Substitutions in a nanobody designed against Modifier of suppressor tRNAs

The target is Modifier of suppressor tRNAs, or possibly one domain of it: MKHDAILKNSSPYPFNENKALGYVFCDTKNRFNDGEQIVTSFIIEYIRDYNDVTTHIVTKSGTVYKLVYGDMQDNSDV

The starting nanobody, numbered sequentially along its chain: ELQLVESGGGLVQAGGSLTVSCAASGFTFSDHVMGWSRQAPGKERELVAMIASDGSAYYADTVEGRFTISRDNAKNTLYLQMNSLKPEDTAMYYCVAFRVRPDGSVSMEPLYWGQGTQVTVSG

Folding the sequences together gives this model.
């Protein structure tokens, strides 16, 4: 799936579960520097793989974030 | 020209209440997410509350149910009502402003900081 940015180590935003808190990378919209901690806009869609693991989120503004989990070697698909 | 000026800090007994306020000038207050960040001696800064321009408020777990953030967009003023204060709430309290980007996303690095107001809770 195409994505507009990577969101590393994301979690539900504690102050509003319909947003995600995480560290942004490779932001193709040139909004944020790599490694910056951000809160996304409102999430309208969660994209999951065959194992029911969320791989992408889509926000109300249309931005697609690829979610990167953990810091293990097997997370090298970025 | 741009200023965030906090006031209302002081010494208060544990279990007591205190309101701090922040007067803003030099920017469009109503376009920003506002917040209160605090820093105790020797500790990291902690974002305790945020409030969107429409009045939607968000709190850290450490203060939920005890603190109330509010804003008056007509007076460019931010407030924090602190109830049931504990010695752990002793800190310098900073007014902070966050830029809301056109797409609705927010950098968690504050765009503007105030000078801070000291709150000391004796127990």
């Amino acid at each position: 799936m195409k994505h507009d940015a990577i969101l590393k180590n994301s979690s539900p935003y504690p102050f509003n579960e319909n947003k995600a808190l995480g560290y942004v990378f490779c932001d193709t919209k040139n909004r944020f520097n790599d490694g910056e901690q951000i809160v996304t806009s409102f999430i309208i869609e969660y994209i999951r793989d065959y194992n029911d693991v969320t791989t992408h989120i889509v926000t109300k503004s249309g931005t697609v974030y690829k979610l990167v989990y953990g810091d293990m070697q097997d997370n090298s698909d970025v | 020209e741009l200023q965030l000026v906090e006031s209302g800090g002081g010494l208060v007994q544990a279990g007591g209440s205190l309101t701090v306020s922040c007067a803003a000038s030099g920017f469009t207050f109503s376009d920003h997410v506002m917040g209160w960040s605090r820093q105790a001696p020797g500790k990291e800064r902690e974002l305790v509350a945020m409030i969107a321009s429409d009045g939607s408020a968000y709190y850290a777990d450490t203060v939920e149910g005890r603190f109330t953030i509010s804003r008056d967009n007509a007076k460019n003023t931010l407030y924090l009502q602190m109830n049931s204060l504990k010695p752990e709430d002793t800190a310098m309290y900073y007014c902070v402003a966050f830029r809301v980007r056109p797409d609705g996303s927010v950098s968690m690095e504050p765009l503007y900081w105030g000078q801070g107001t000291q709150v000391t809770v004796s127990g």

All structures and binding effects here are computed rather than measured, and they may be mistaken.

It seems from the prediction that D103Q, when placed in the starting design, is highly unfavorable to binding. D103 sits in CDR3, the binder's third antigen-binding loop, where it forms a salt bridge with target R31 and a backbone hydrogen bond to target S41. Glutamine is polar but longer and uncharged, so loss of the charge pair is a likely cause. The variant cannot be placed reliably on the target, and the starting design remains the current lead.

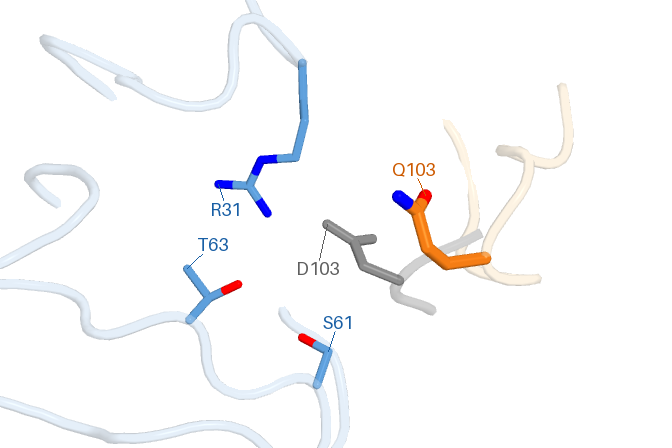
D103Q laid onto the earlier design's pose, with the old side chain in gray, the new one in orange and target R31, S61 and T63 in blue. Dashes in these pictures mark polar contacts in a single prediction; the text counts only contacts that most of the models share.

With Y59W/E109R in place, the binder is predicted to outbind the current lead. In CDR2, Y59 only grazes target F15, whereas the larger tryptophan ring packs against it. In CDR3, E109 has no consistent partner, and arginine just reaches target N33 and E36. Better aromatic packing could help, as could a positive charge near the acidic E36, but the two effects cannot be separated. Both substitutions are carried forward.

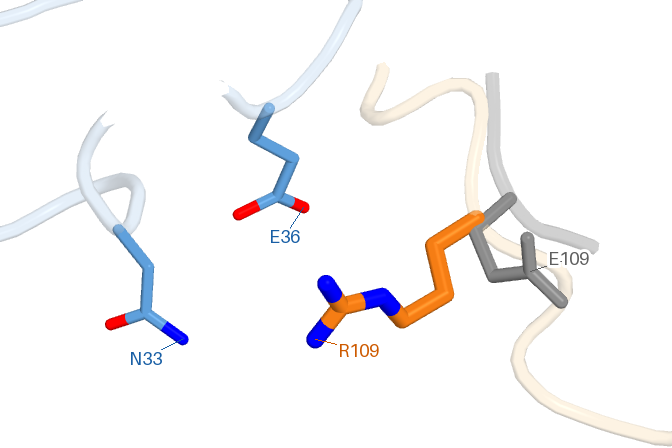
E109R, shown with target N33 and E36.

The model suggests that S105F leaves affinity for the target much lower than before. The small CDR3 serine lies against target F32 and T40, and with phenylalanine there, no dependable bound arrangement emerges. An aromatic neighbor such as F32 can make another ring look attractive, but this site probably lacks the room. Serine stays.

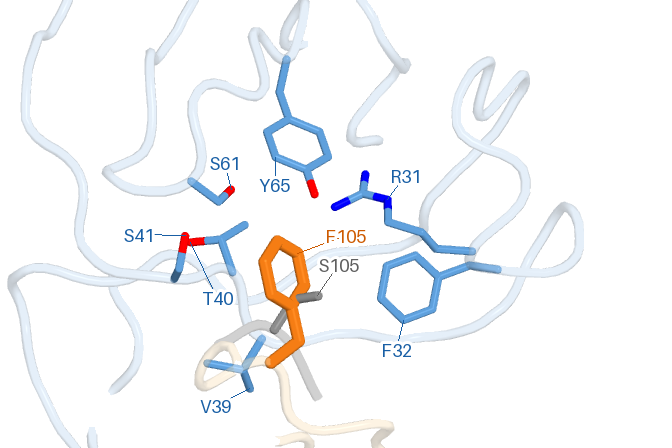
S105F among target R31, F32, T40 and their neighbors.

For A57W, the model expects binding to hold at about the level of the current lead. Alanine at this CDR2 position makes only glancing contact with target F15, and tryptophan does no more. A large hydrophobic side chain generally helps when it is buried against a partner, which does not appear to happen here. The substitution is not kept.

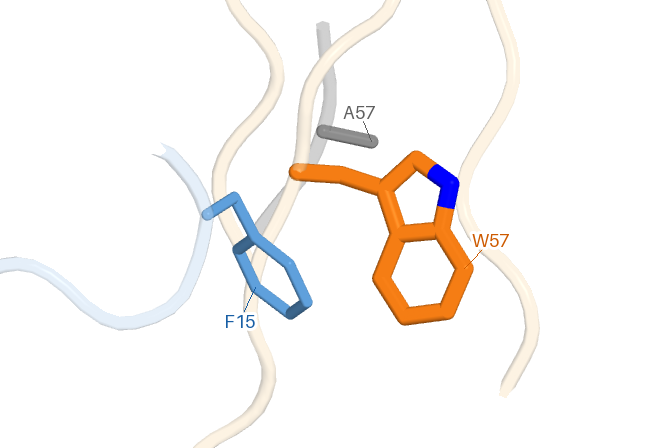
A57W beside target F15.

Carrying D103Q, now alongside W59 and R109, the binder is predicted to attach to the target far less firmly. In the current lead, aspartate still pairs with target R31 and bonds through its backbone to target S41, while the glutamine variant again has no trustworthy placement. The earlier gain evidently cannot make up for this change, and D103 is retained.

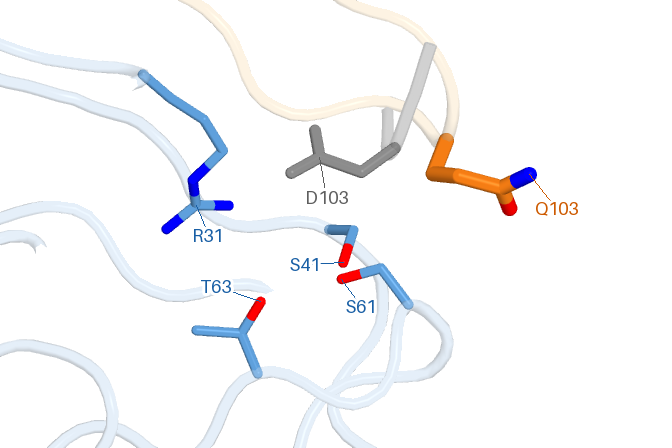
D103Q, shown with target R31, S41, S61 and T63.

The computed outcome of D103A is a large loss of binding to the target. Alanine removes the carboxylate that pairs with target R31, and the model cannot settle on a complex. This is a useful comparison with glutamine: alanine is too small to crowd its neighbors, so the missing charge is the simpler explanation for both results. The current lead is unchanged.

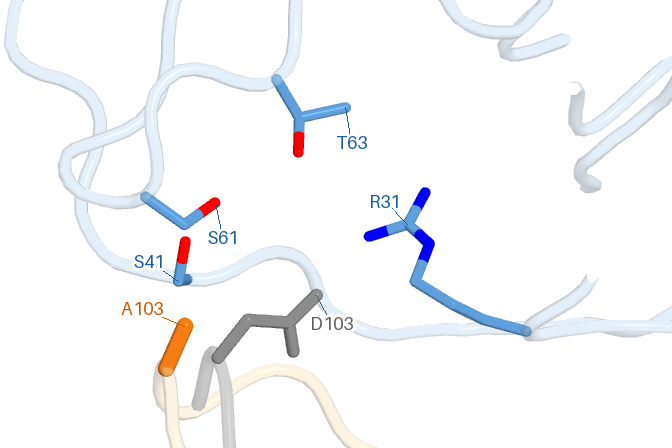
D103A, shown with target R31, S41, S61 and T63.

It seems that M108I, when placed in the current lead, is strongly unfavorable to predicted binding. M108 in CDR3 makes a backbone-to-backbone hydrogen bond with target Q37 and rests against Q37 and I38, both in a target strand. The isoleucine variant gives no convincing complex. Both side chains are hydrophobic, but methionine is slender and flexible, while isoleucine branches next to the backbone and may not fit so close to the strand. Methionine is kept.

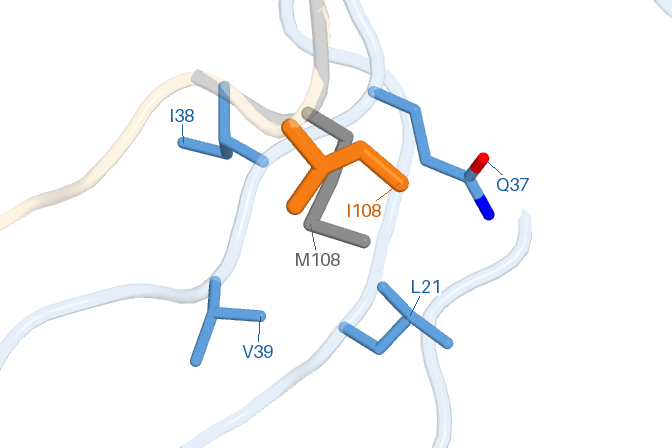
M108I near target L21, Q37, I38 and V39.

With W59V/D103G in place, the modelled binder appears to underperform the current lead by a wide margin. Valine removes the ring that lies on target F15, glycine removes the charge that pairs with target R31, and the binder's position becomes uncertain. The other results at 103 suggest that glycine could be enough to cause this, but the share due to valine is unknown. Neither is adopted.

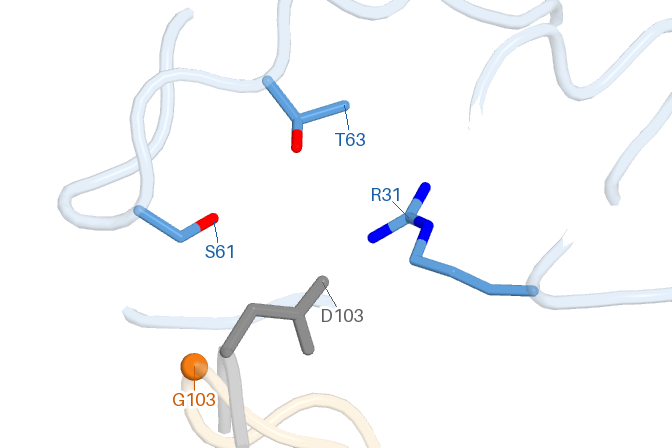
D103G, shown with target R31, S61 and T63.

The model suggests that R101P leaves affinity for the target higher than before. Proline at this CDR3 position packs against target R31 and F32, as arginine does. The new contacts come from binder R99, which now hydrogen-bonds to the backbone of target R31, leans on F32 and forms a salt bridge with E36. Proline may shape the loop in a way that brings R99 into place, and removing a positive charge beside target R31 may also help. This variant becomes the current lead.

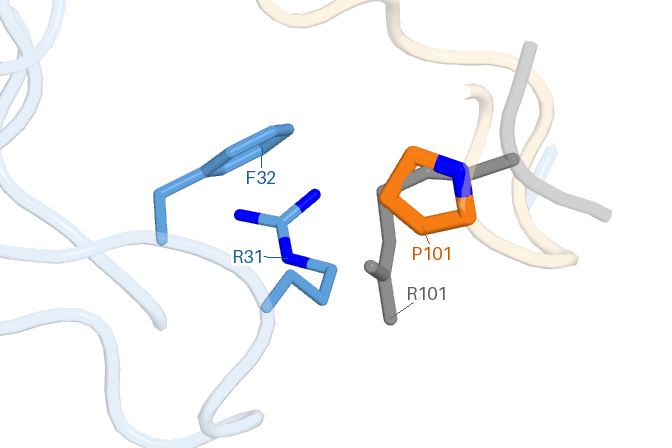
R101P beside target R31 and F32.

For G104T, the model expects binding to fall. Glycine and threonine at this CDR3 position both merely brush target S41, yet the binder shifts on the target. Binder V33, M50 and A52 gain packing on target F15, while binder Y58 leaves target Y13 and binder R99 loses its contacts with target R31 and F32. Glycine allows backbone angles that are difficult for threonine, so the loop may depend on it for its shape. Glycine stays.

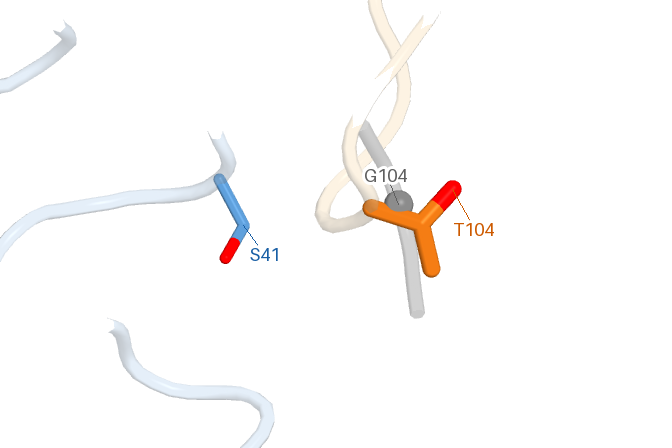
G104T beside target S41.

Carrying D103Y/V106L, the binder is expected to attach to the target much less firmly. Tyrosine cannot reproduce the salt bridge from D103 to target R31, and leucine enlarges a CDR3 residue whose backbone hydrogen-bonds to that of target V39. No reliable complex is obtained. The substitution at 103 is the natural suspect, but this pair says little about leucine alone. Both are dropped.

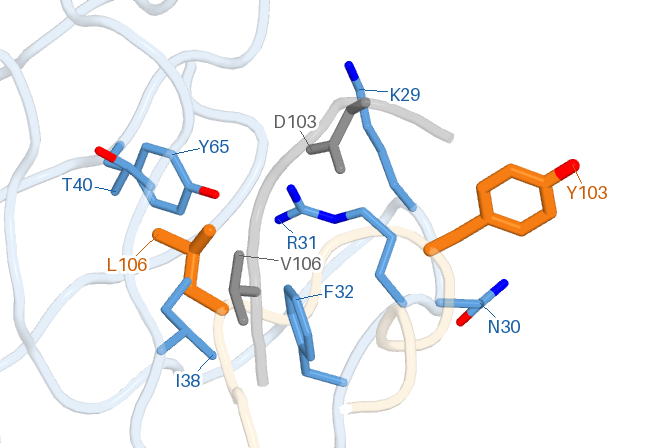
D103Y/V106L laid onto the earlier design's pose, with target residues including R31, F32, I38 and T40.

The predicted outcome of V106F is a loss of binding to the target. Phenylalanine preserves the backbone hydrogen bond with target V39 and adds packing against that residue. Elsewhere, however, binder Y58 loses contact with target Y13, and binder M108 exchanges target I38 for L21. The ring may be accommodated at the expense of other contacts, which is a reason to inspect the whole interface after any substitution. Valine is retained.

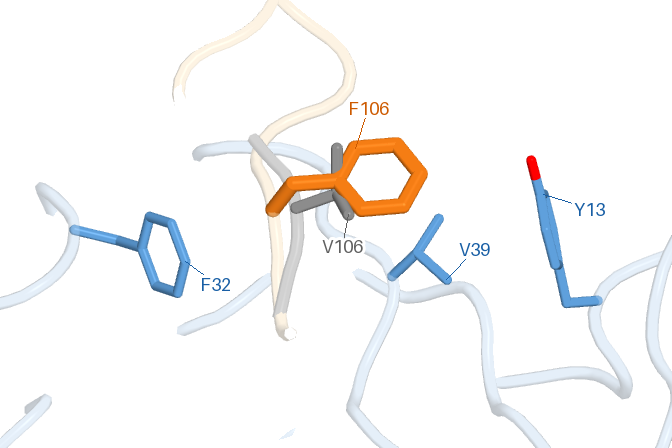
V106F near target Y13, F32 and V39.

It seems that D103Q, when placed in the current lead with its P101, is very unfavorable to computed binding. Here the aspartate keeps its salt bridge to target R31 but has no hydrogen bond to S41, and glutamine still leaves the binder without a credible placement. That strengthens the inference that the charge pair is what matters at this position. The current lead stands.

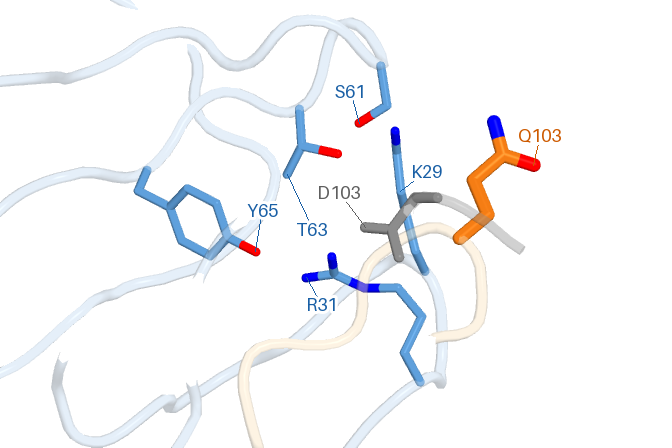
D103Q laid onto the earlier design's pose, with target K29, R31, S61, T63 and Y65.

With Y58E in place, the binder appears in the prediction to outbind the current lead. The CDR2 tyrosine lies against target Y13, F15 and N16. Glutamate gives up Y13 but keeps the other packing, and adds a hydrogen bond to N16 and a salt bridge with target K19. Binder framework residues L47 and A60 also come to rest on target F15. An acid probably suits the polar, positively charged edge of this aromatic patch better than another ring does. Y58E is carried forward.

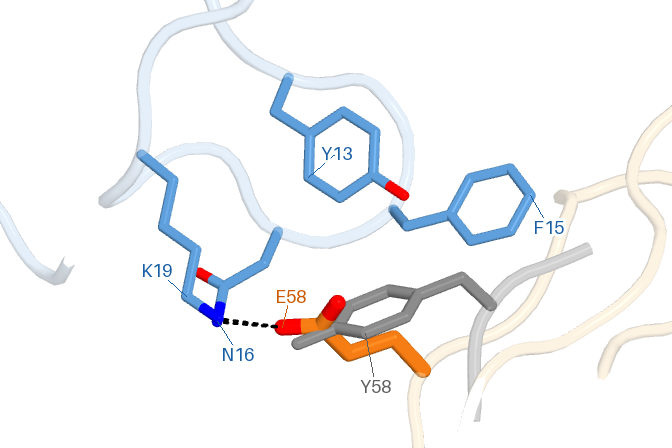
Y58E among target Y13, F15, N16 and K19.

The model suggests that P101V/S105T raises affinity for the target above that of the current lead. Valine keeps proline's packing on target R31 and F32, so the proline ring itself is apparently not required. Threonine keeps the contact with F32 and the hydrogen bond that serine by now makes to R31, and it packs against target I38 in place of T40. Its extra methyl group may fill a small space, although neither substitution is tested alone. Both join the current lead.

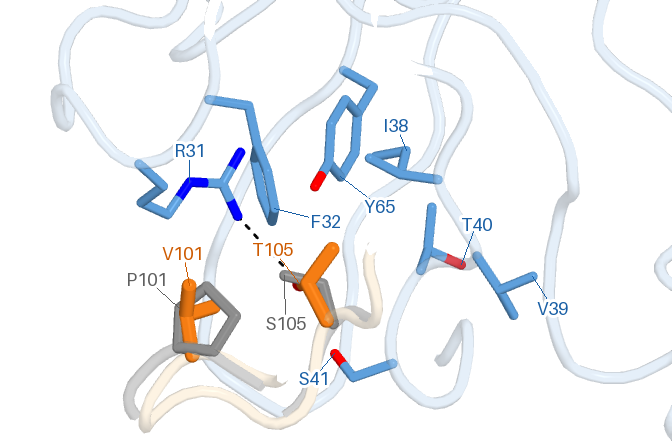
P101V/S105T, with target residues including R31, F32, I38 and T40.

For V106W, the model expects binding to fall sharply. Tryptophan retains the backbone hydrogen bond with target V39 and packs against Y13 and V39, but the binder moves. Binder E58 loses its packing on target N16, binder T105 its hydrogen bond to target R31, and binder S107 its packing on target E36. As with phenylalanine, a large ring here seems to gain local contact by disturbing the wider fit. Valine stays.

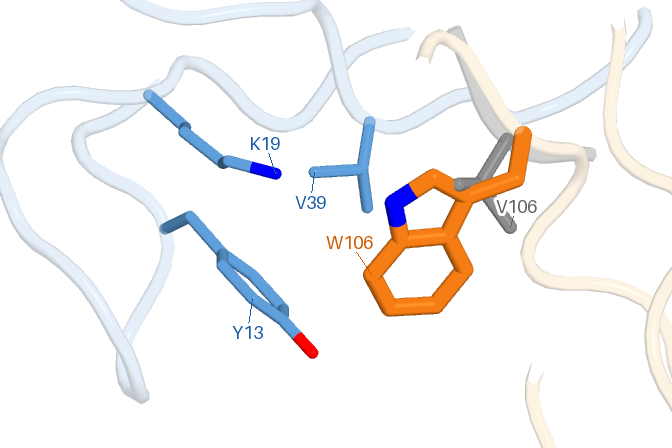
V106W near target Y13, K19 and V39.

Carrying S107T, the binder is predicted to attach to the target about as firmly as the current lead. The CDR3 serine touches target F32 and E36 and hydrogen-bonds to E36, while threonine keeps only the F32 contact. Binder T105 also loses its bond to target R31, and binder M108 gains packing on target Y13. The contacts do not clearly explain why these losses cost so little. The substitution is not taken up.

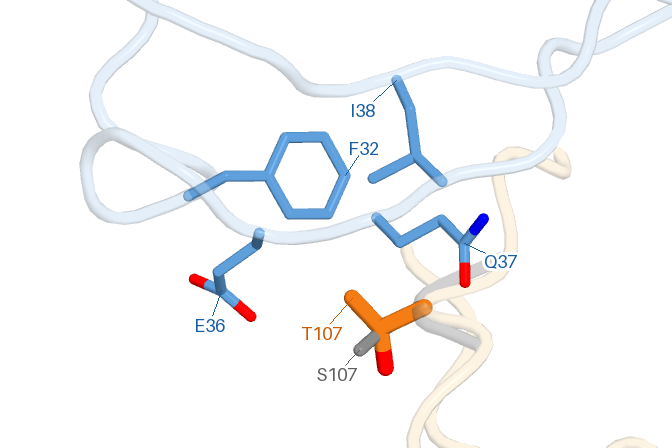
S107T, shown with target F32, E36, Q37 and I38.

The modelled outcome of T105R is a severe loss of binding to the target. Threonine hydrogen-bonds to target R31 and fits against F32 and I38, whereas the arginine variant has no well-defined position on the target. Arginine is long and would bring a positive charge close to R31. Since the uncharged phenylalanine also fares badly here, excess size is the likeliest shared cause. Threonine is kept.

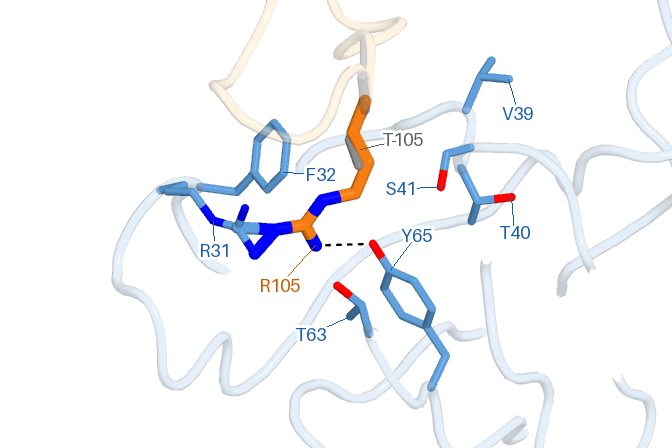
T105R among target R31, F32, T40 and their neighbors.

The best design overall carries Y58E/Y59W/R101V/S105T/E109R relative to the start. It is predicted to bind far better than the starting nanobody, and its interface is modelled with confidence.

Its sequence is: ELQLVESGGGLVQAGGSLTVSCAASGFTFSDHVMGWSRQAPGKERELVAMIASDGSAEWADTVEGRFTISRDNAKNTLYLQMNSLKPEDTAMYYCVAFRVVPDGTVSMRPLYWGQGTQVTVSG

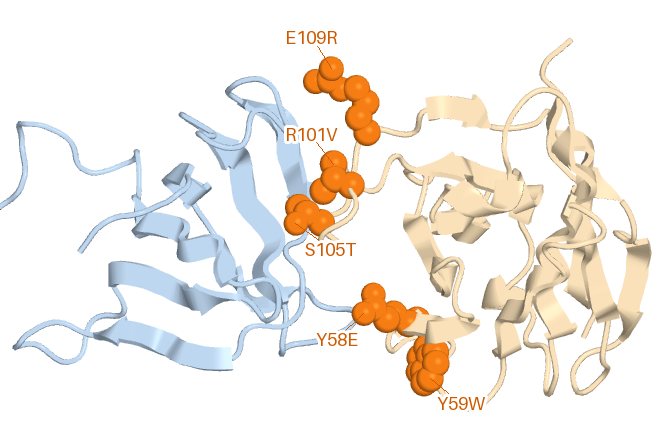
The whole final complex, with the target in pale blue, the binder in pale orange and the side chains that differ from the start as orange spheres.

The predictions favor a binder whose CDR3 runs along the target strand at Q37 to V39 and surrounds target R31 and F32. Binder V106 and M108 supply the backbone hydrogen bonds to that strand, with a compact hydrophobic side chain preferred at 106 and a flexible, unbranched one at 108. Binder D103 pairs with target R31, and binder R99 with target E36. Around target F32, the preferred binder residues are a modest nonpolar one at 101 and small hydroxyl-bearing ones at 105 and 107, with glycine kept at 104.

At the second patch, the predictions favor glutamate at binder position 58 to meet target N16 and K19, while binder L47 and A60 pack on target F15. W59 and R109 are favored only as a tested pair, and neither is among the main contacts of the final complex. The changes to avoid are replacing the aspartate at 103, putting a bulky residue at 105 or an aromatic ring at 106, and introducing a branch next to the backbone at 104 or 108. Against this target, predicted binding benefits more from matched charges and a close fit than from added bulk.